# Side-chain requirements of a minibinder against a DUF1203 protein

A protein surface that mixes apolar side chains, exposed backbone and charged groups poses an awkward chemical problem: a binder has to cover the greasy parts without stranding polar groups away from water. One such surface belongs to the target here, a DUF1203 domain-containing protein from Pseudomonadota. All structures and binding outcomes below are computed, with no affinity measurements to support them.

Target sequence: MTYRINGLAPDPFLKFYGLSDAALAESGVIRYEVETCPGFPDRIGMKDIAPGENALLLNYEHLPVSSPYRSCHAIFVQEGADRAYDRVGVVPEVMTRRAIALRGVDERGFIVDADIAQGNEIEPLIHRLFENSAVDYIHAHHAHNAKHGCFSGLIERV

Starting 88-residue binder: GYRARIRYFAERSGVDIDELIEFLEYLIENPEEFGMDLEVHAFLIIAFHRLRREGNEDRARVVRDFVLEQFPDYTNPFKIYDKEEARR

Predicted complex (target, then binder):
């Protein structure tokens, strides 16, 4: 069994690129000029945004299911990002350097299995969750970023 | 009106690239017929990224230059692109 990890497509965010702070605020979006790295994980390219570059903080429905688990939360995307991360059989460093909750989501949109992993334990946990045939995909969320930037990405069987 | 066309391109994936290019080129050649506002700006950014995905780098660069010329008070959205082009 092989897995794929995808960042978010940039398409929903393109309309925000280049706007004034005031125009962004009308849509509930905040621009930060990044001063420290790590600290601003881009959910499109799945990498920490470099100092001197801009992060957009915005509300995103990261678990768009019809079940009670439907969830929105603040995420960062890099202003100007144009290619989503997409890799098979590789866990990106942005996930491995932090404690991450992996949540097995079934076809109904219910979280039916979950655990927390970090570093080299993440890949074994992906495999274990996918051994459960009820798990349709894995929703990844950083365990310690309760305030913002918590959603990390989605993981699918390939 | 042109705003319906802009929304059509902004809200749909898989839009015909030739339709997009035809409308885009008309806009660039006739900027006085359009209000250079948030909606037009968003369309130009969407067109830029779509052109890049199609490998149409020459037209993408034309769009970049047009955006920077027409929206000098907006934040530059092409910093990543410019760094990539400088490395080439």
């Amino acid at each position: 069994m092989t897995y794929r990890i995808n960042g978010l497509a940039p398409d929903p965010f393109l309309k925000f690129y280049g706007l004034s702070d005031a125009a962004l605020a009308e849509s509930g979006v905040i621009r930060y000029e990044v001063e420290t790295c790590p600290g601003f994980p881009d959910r499109i390219g799945m990498k920490d945004i470099a100092p001197g570059e801009n992060a957009l903080l915005l509300n995103y429905e990261h678990l768009p299911v019809s079940s009670p688990y439907r969830s929105c939360h603040a995420i960062f995307v890099q202003e100007g990002a144009d290619r989503a991360y997409d890799r098979v059989g590789v866990v990106p460093e942005v996930m491995t350097r932090r404690a991450i909750a992996l949540r097995g989501v079934d076809e109904r949109g219910f979280i039916v299995d979950a655990d927390i992993a970090q570093g080299n334990e993440i890949e074994p946990l992906i495999h274990r969750l996918f051994e459960n045939s009820a798990v349709d995909y894995i929703h990844a969320h950083h365990a310690h970023n309760a305030k913002h930037g918590c959603f990390s990405g989605l993981i699918e069987r390939v | 009106g042109y705003r319906a066309r802009i929304r059509y391109f902004a809200e749909r994936s898989g839009v015909d690239i030739d339709e997009l290019i035809e409308f885009l080129e008309y806009l660039i050649e006739n900027p006085e017929e359009f209000g250079m506002d948030l909606e037009v700006h968003a369309f130009l950014i969407i067109a830029f990224h779509r052109l890049r995905r199609e490998g149409n780098e020459d037209r993408a660069r034309v769009v970049r230059d047009f955006v920077l010329e027409q929206f000098p008070d907006y934040t530059n959205p092409f910093k990543i692109y410019d760094k990539e082009e400088a490395r080439r």

Helix 3 of the binder lies across target Leu14, Lys15, Tyr17 and Gly18, with binder Arg52 and Arg53 reaching target Asp82 and Asp11, respectively. A binder loop carrying Tyr74, Thr75 and Pro77 gathers around target Gly18, and helix 5 meets target Glu53 and the stretch from Gln78 to Asp82. Each step mutates the working design, the best binder so far, and is judged against it.

## The charged rim and neighboring contacts

Step 1 combines R53E with P77K and is predicted to be severely damaging. The variant cannot be placed reliably on the target. Binder Arg53 forms a salt bridge with target Asp11, which glutamate would be expected to repel, while lysine puts a charge where Pro77 rests against target Tyr17 and Gly18. Either could be responsible.

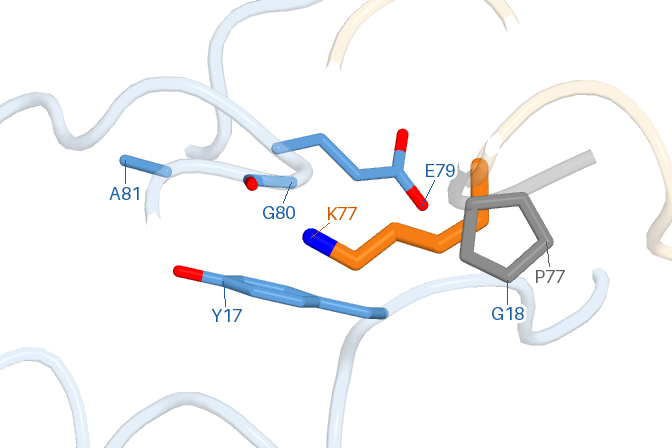
P77K is overlaid on the earlier design's pose near target Tyr17 and Gly18, with the old side chain gray, the new one orange and target residues blue. In every panel, a dashed line is a polar contact in that particular model; the discussion ignores those that don't recur across predictions.

Step 2, E84K in helix 5, is computed to be strongly unfavorable, leaving the binding mode uncertain. Binder Glu84 sits near the like-charged target Asp82, so reversing its charge looks attractive on paper. The starting contacts do not explain the loss.

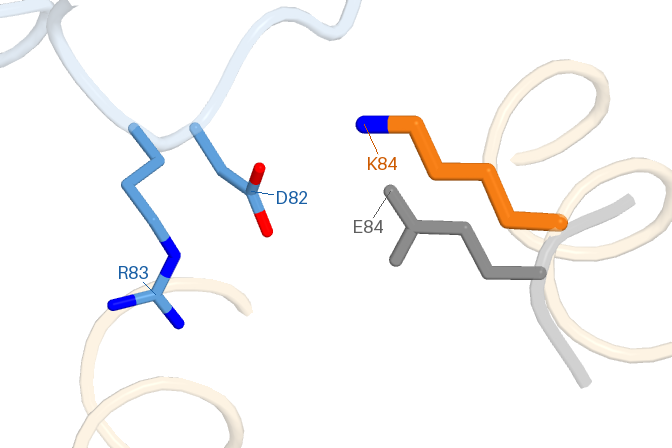
E84K is shown with target Asp82 and Arg83.

In step 3, H49Q and R53A together are predicted to diminish binding sharply. No dependable complex emerges. Glutamine replaces the His49 ring that lies against target Leu14 and Asp82, and alanine cannot bridge to target Asp11, so neighboring supports on helix 3 are altered at once.

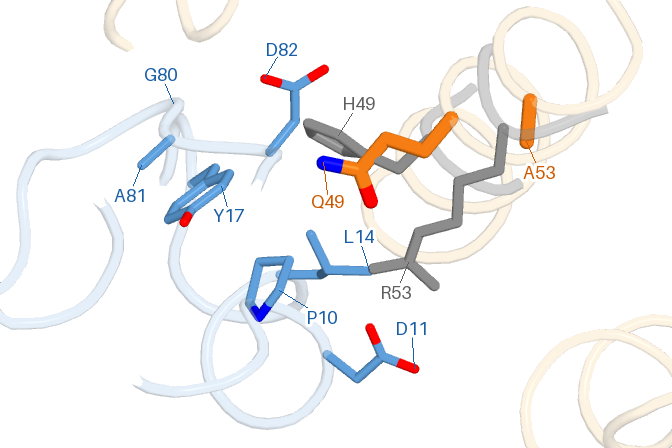
H49Q and R53A appear near target Asp11, Leu14 and Asp82.

Step 4 pairs A42T with R52E, which is computed to be highly unfavorable. The model settles on no clear arrangement. Threonine adds a branched side chain where Ala42 meets target Lys15, and glutamate turns Arg52's salt bridge with target Asp82 into a likely repulsion. Arg52 also lies near the positive target Arg83, but any relief there appears insufficient.

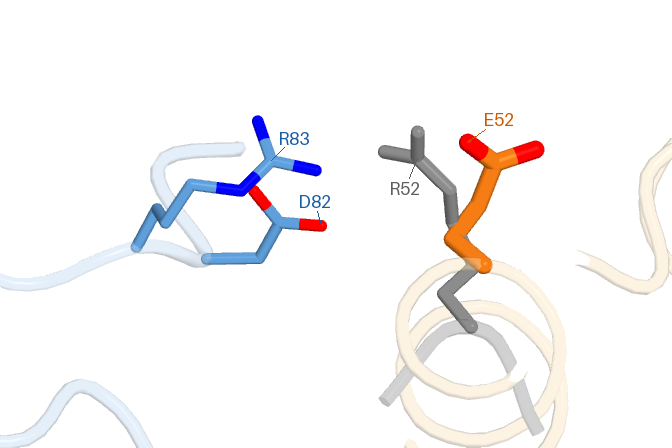
R52E is shown beside target Asp82 and Arg83.

H49R and Y74N, in step 5, are predicted to be damaging. Binder Arg49 keeps the histidine's contacts and adds target Pro10, a salt bridge to Asp11 and a hydrogen bond to the Asp82 backbone. Binder Asn74 stays against target Gly18 and Leu19 and hydrogen-bonds to the Gly18 backbone. However, Arg53 loses its own bridge to Asp11, while Leu38 and Ile45 lose target Ala23 and Tyr17, respectively. The new arginine may simply displace an existing interaction.

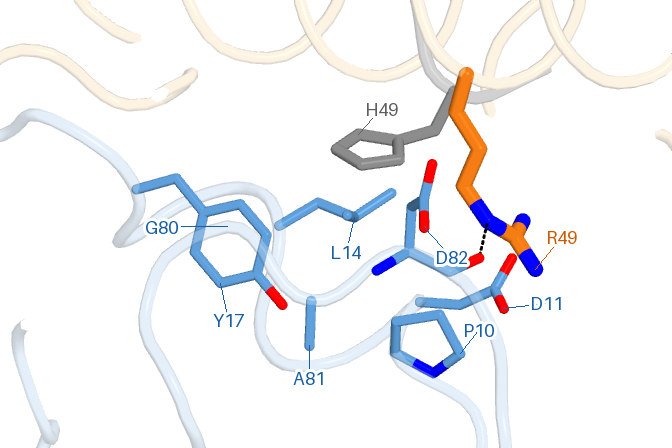
H49R is shown among target Pro10, Asp11, Leu14 and Asp82.

Step 6 introduces P77I and E84D, a combination predicted to be very damaging. Its position on the target is unresolved. Isoleucine could still offer an apolar surface to target Tyr17 but lacks proline's backbone constraint, and aspartate keeps a negative charge near target Asp82 on a shorter side chain. Their effects cannot be separated.

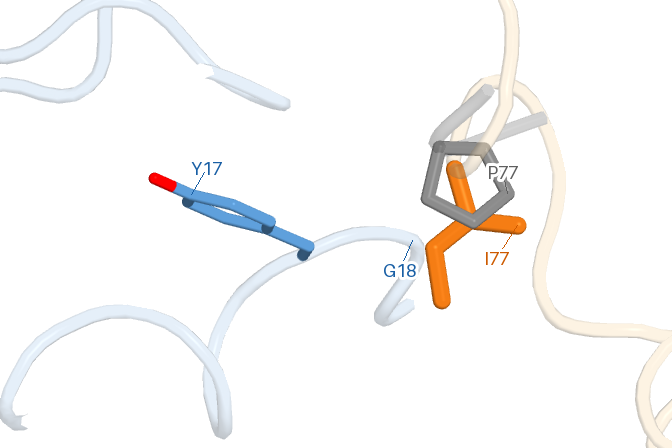
P77I is drawn with target Tyr17 and Gly18.

Step 7 makes R53A alone and is computed to be unfavorable. The salt bridge to target Asp11 disappears, and Ala53 makes no lasting contact in its place. This suggests that the bridge is useful, and that H49Q deepens the larger loss in step 3.

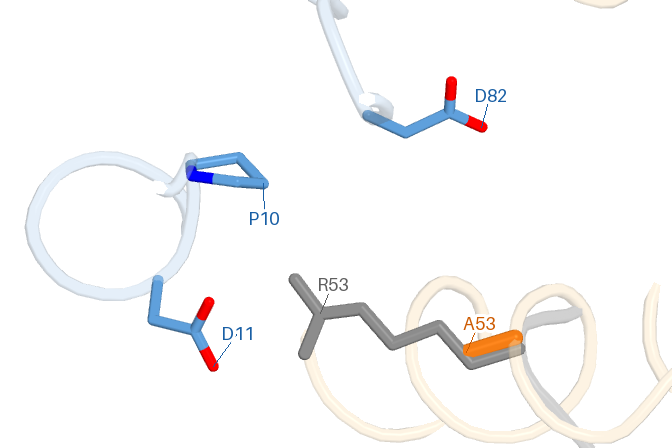
R53A is shown near target Pro10, Asp11 and Asp82.

## The surface around target Leu14 and Gly18, and its margins

In step 8, A42L with Y74N is predicted to diminish binding. Binder Leu42 reaches target Leu14 as well as Lys15, but Ile46 loses Leu14 and Leu38 loses target Ala23, perhaps because the added bulk shifts the helix. Asn74 again hydrogen-bonds to the target Gly18 backbone, now without touching Leu19. In neither pairing does that bond bring a net gain.

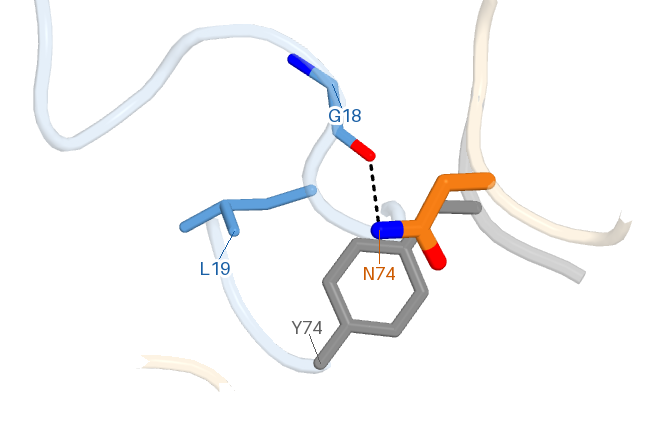
Y74N is shown against target Gly18 and Leu19.

Step 9 brings together H49R and T75D and is computed to be strongly unfavorable. No trustworthy placement is obtained. Arginine again replaces the ring beside target Leu14. Binder Thr75 touches target Gly18 and Arg31, hydrogen-bonds to Arg31 and shares a backbone hydrogen bond with Gly18. Aspartate might pair with Arg31, but could be costly to strip of water in this close-fitting spot.

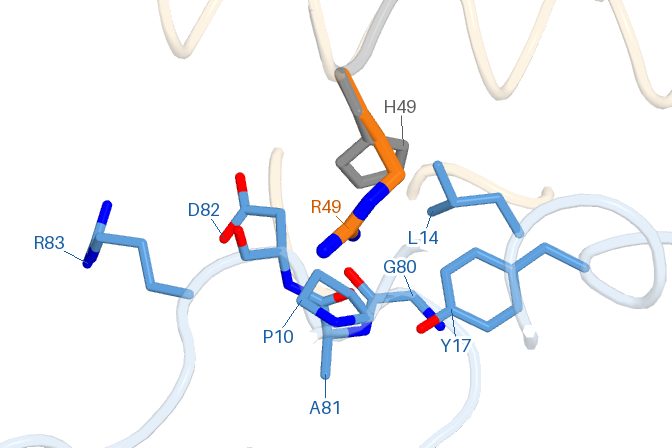
H49R is overlaid on the earlier design's pose near target Leu14, Tyr17 and Asp82.

The mutations of step 10, R53M and E84T, are predicted to be damaging. Binder Met53 gives up the bridge to target Asp11 and only grazes Asp82, while Thr84 has no persistent partner. Removing the like charge near Asp82 apparently does not make up for the lost bridge.

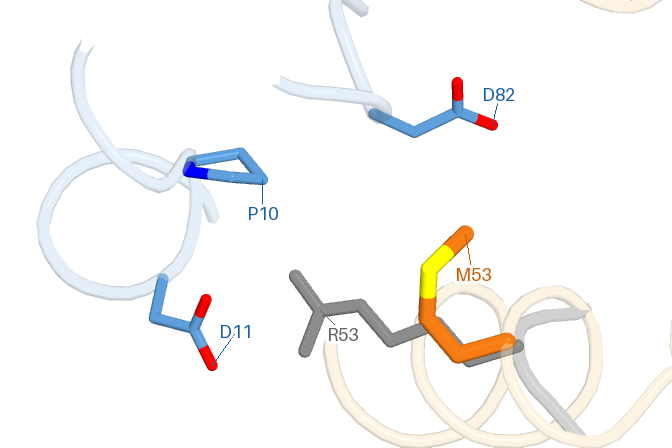
R53M appears with target Pro10, Asp11 and Asp82.

With R52A and I80Q, step 11 is predicted to diminish binding greatly. The complex becomes poorly defined. Alanine cannot keep the salt bridge to target Asp82, and glutamine puts a polar amide where binder Ile80 covers target Gln78, Gly80 and Ala81. Either change may weaken this edge of the interface.

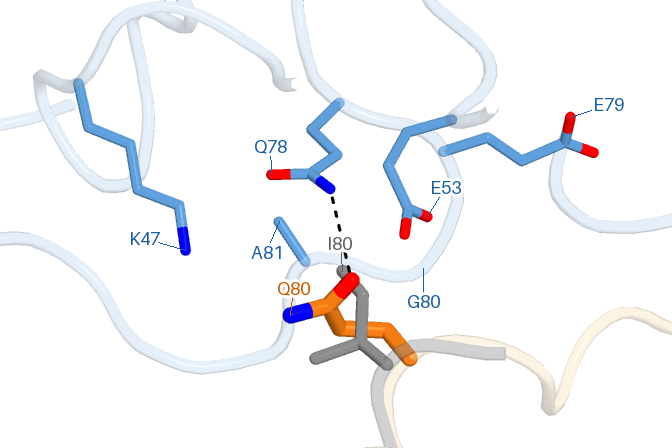
I80Q is shown near target Gln78, Gly80 and Ala81.

Step 12, R52E plus R53L, is computed to be highly unfavorable, again without a reliable binding mode. Both arginines facing target Asp82 and Asp11 are gone, and an acid and a hydrocarbon are poor electrostatic partners for these carboxylates.

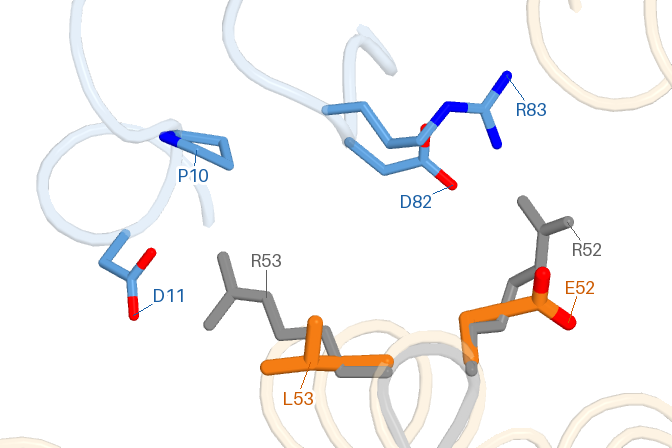
R52E and R53L are overlaid on the earlier design's pose near target Asp11, Asp82 and Arg83.

In step 13, A42S and P77L are predicted to be damaging. Binder Ser42 still meets target Lys15, and Leu77 still meets Tyr17 and Gly18. Elsewhere, binder Lys79 gains a hydrogen bond to the target Gly52 backbone, but Leu38 loses Ala23, and Thr75 loses both its packing and its backbone hydrogen bond with Gly18. Proline may help hold the loop in register, although the serine's role is not isolated.

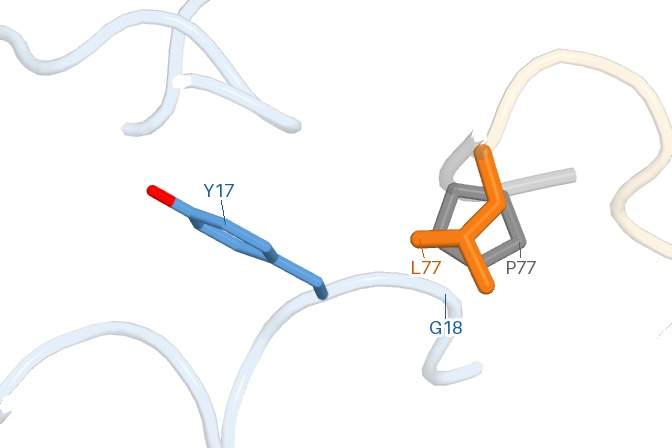
P77L is drawn beside target Tyr17 and Gly18.

Step 14 combines H49F with K83R and is predicted to be advantageous. Binder Phe49 retains target Leu14 and Asp82 and extends to Tyr17 and Gly80, while binder Arg83 preserves the lysine's salt bridge with target Glu53. Fuller coverage by an apolar ring is a plausible cause, though the arginine may contribute. Both mutations enter the working design.

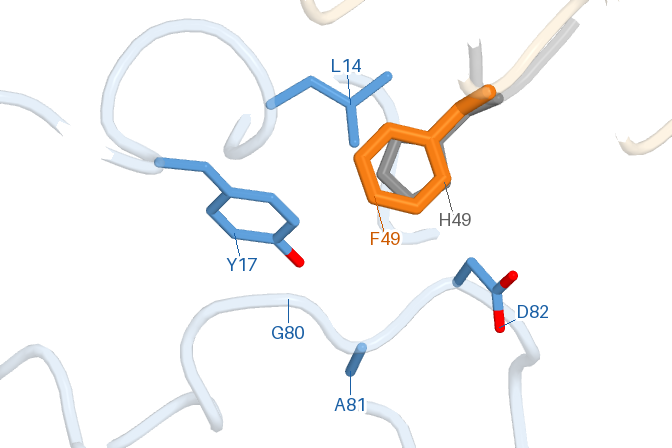
H49F is shown among target Leu14, Tyr17, Gly80 and Asp82.

## Target Asp11, the Gly18 loop and adjoining residues

R53K, in step 15, is computed to be unfavorable. Binder Lys53 keeps the positive charge but holds neither the bridge to target Asp11 nor any other stable contact. Arginine's longer reach and broad guanidinium group therefore seem to matter, consistent with every other replacement tried here.

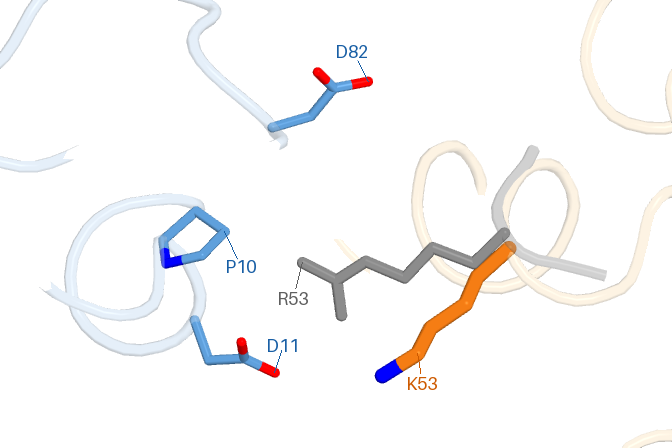
R53K is shown near target Pro10, Asp11 and Asp82.

Step 16, T75V, is predicted to boost binding. In the working design, binder Thr75 hydrogen-bonds to target Arg31 and the Leu19 backbone. Valine gives up those bonds but retains the backbone hydrogen bond with Gly18 and the packing against Gly18 and Arg31. Because the two side chains are similar in shape, the hydroxyl's bonds may not repay the cost of removing it from water. Val75 is carried forward.

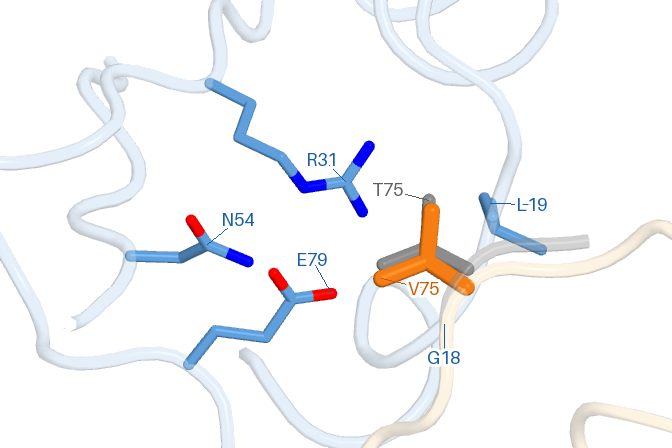
T75V is drawn with target Gly18, Leu19 and Arg31.

Step 17 introduces A10I and L38D and is computed to be favorable. In binder helix 1, Ile10 reaches target Lys15, where alanine made no regular contact. Binder Asp38 keeps the leucine's contact with target Leu19 but not Ala23, and Pro77 loses Gly18. Isoleucine against the lysine's aliphatic stem could explain the gain, whereas the contacts suggest no clear benefit from aspartate. Neither is tested alone, and both join the working design.

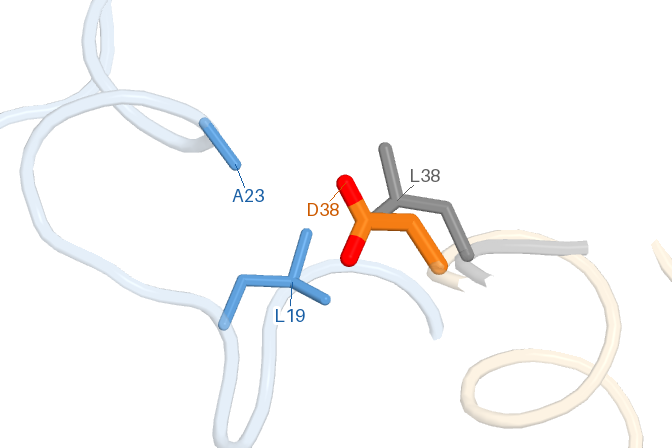
L38D is shown beside target Leu19 and Ala23.

In step 18, F49Q with V75E is predicted to diminish binding. Binder Gln49 keeps target Leu14 and Asp82 and hydrogen-bonds to the Asp82 backbone, but loses Tyr17 and Gly80. Glu75 retains valine's contacts and adds a hydrogen bond to target Asn54, while binder His41 gains one to the Tyr17 backbone. These polar additions apparently fail to replace the apolar coverage, and the working design is unchanged.

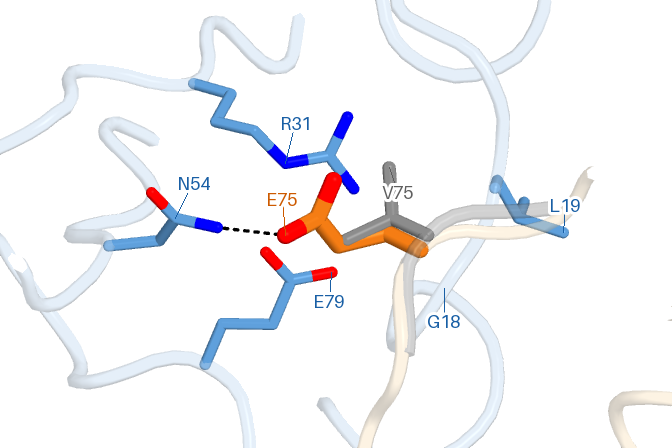
V75E is shown with target Gly18, Arg31 and Asn54.

## The interface as a whole

The best design is that of step 17, carrying A10I, L38D, H49F, T75V and K83R. It is predicted to be far more favorable than the starting binder, with a confidently modelled interface.

Final binder sequence: GYRARIRYFIERSGVDIDELIEFLEYLIENPEEFGMDDEVHAFLIIAFFRLRREGNEDRARVVRDFVLEQFPDYVNPFKIYDREEARR

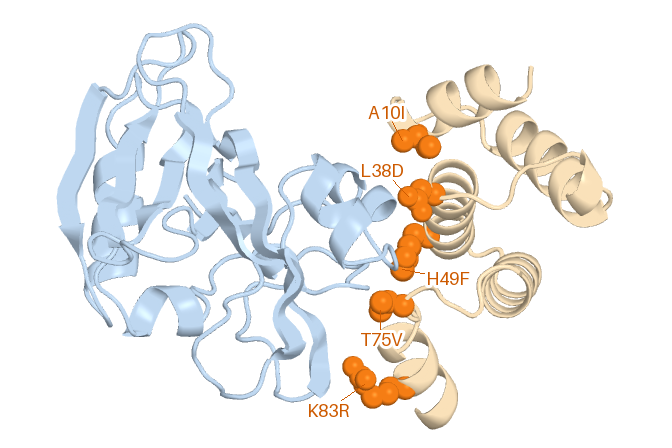
The final complex shows the target in pale blue and the binder in pale orange, with side chains that differ from the start as orange spheres.

The predictions favor an apolar center over target Leu14 and Tyr17, supplied by binder Ile45, Ile46 and an aromatic ring at position 49. Beside target Lys15, they favor a small alanine at 42 and accommodate isoleucine at 10. Around target Gly18, the preferred loop has Tyr74, Pro77 and a compact apolar Val75 that keeps its backbone hydrogen bond, while binder Ile80 covers target Gln78 and Gly80. At the rim, they favor Arg53 for target Asp11, Arg52 for Asp82 and a basic residue at binder position 83 for target Glu53.

The evidence is most direct for Arg53, Val75 and keeping lysine out of position 84, since the other preferences rest on paired mutations or modelled contacts. The predictions argue against removing or reversing the charges at 52 and 53, replacing Pro77, or trading apolar coverage at 49 and 75 for extra hydrogen bonds.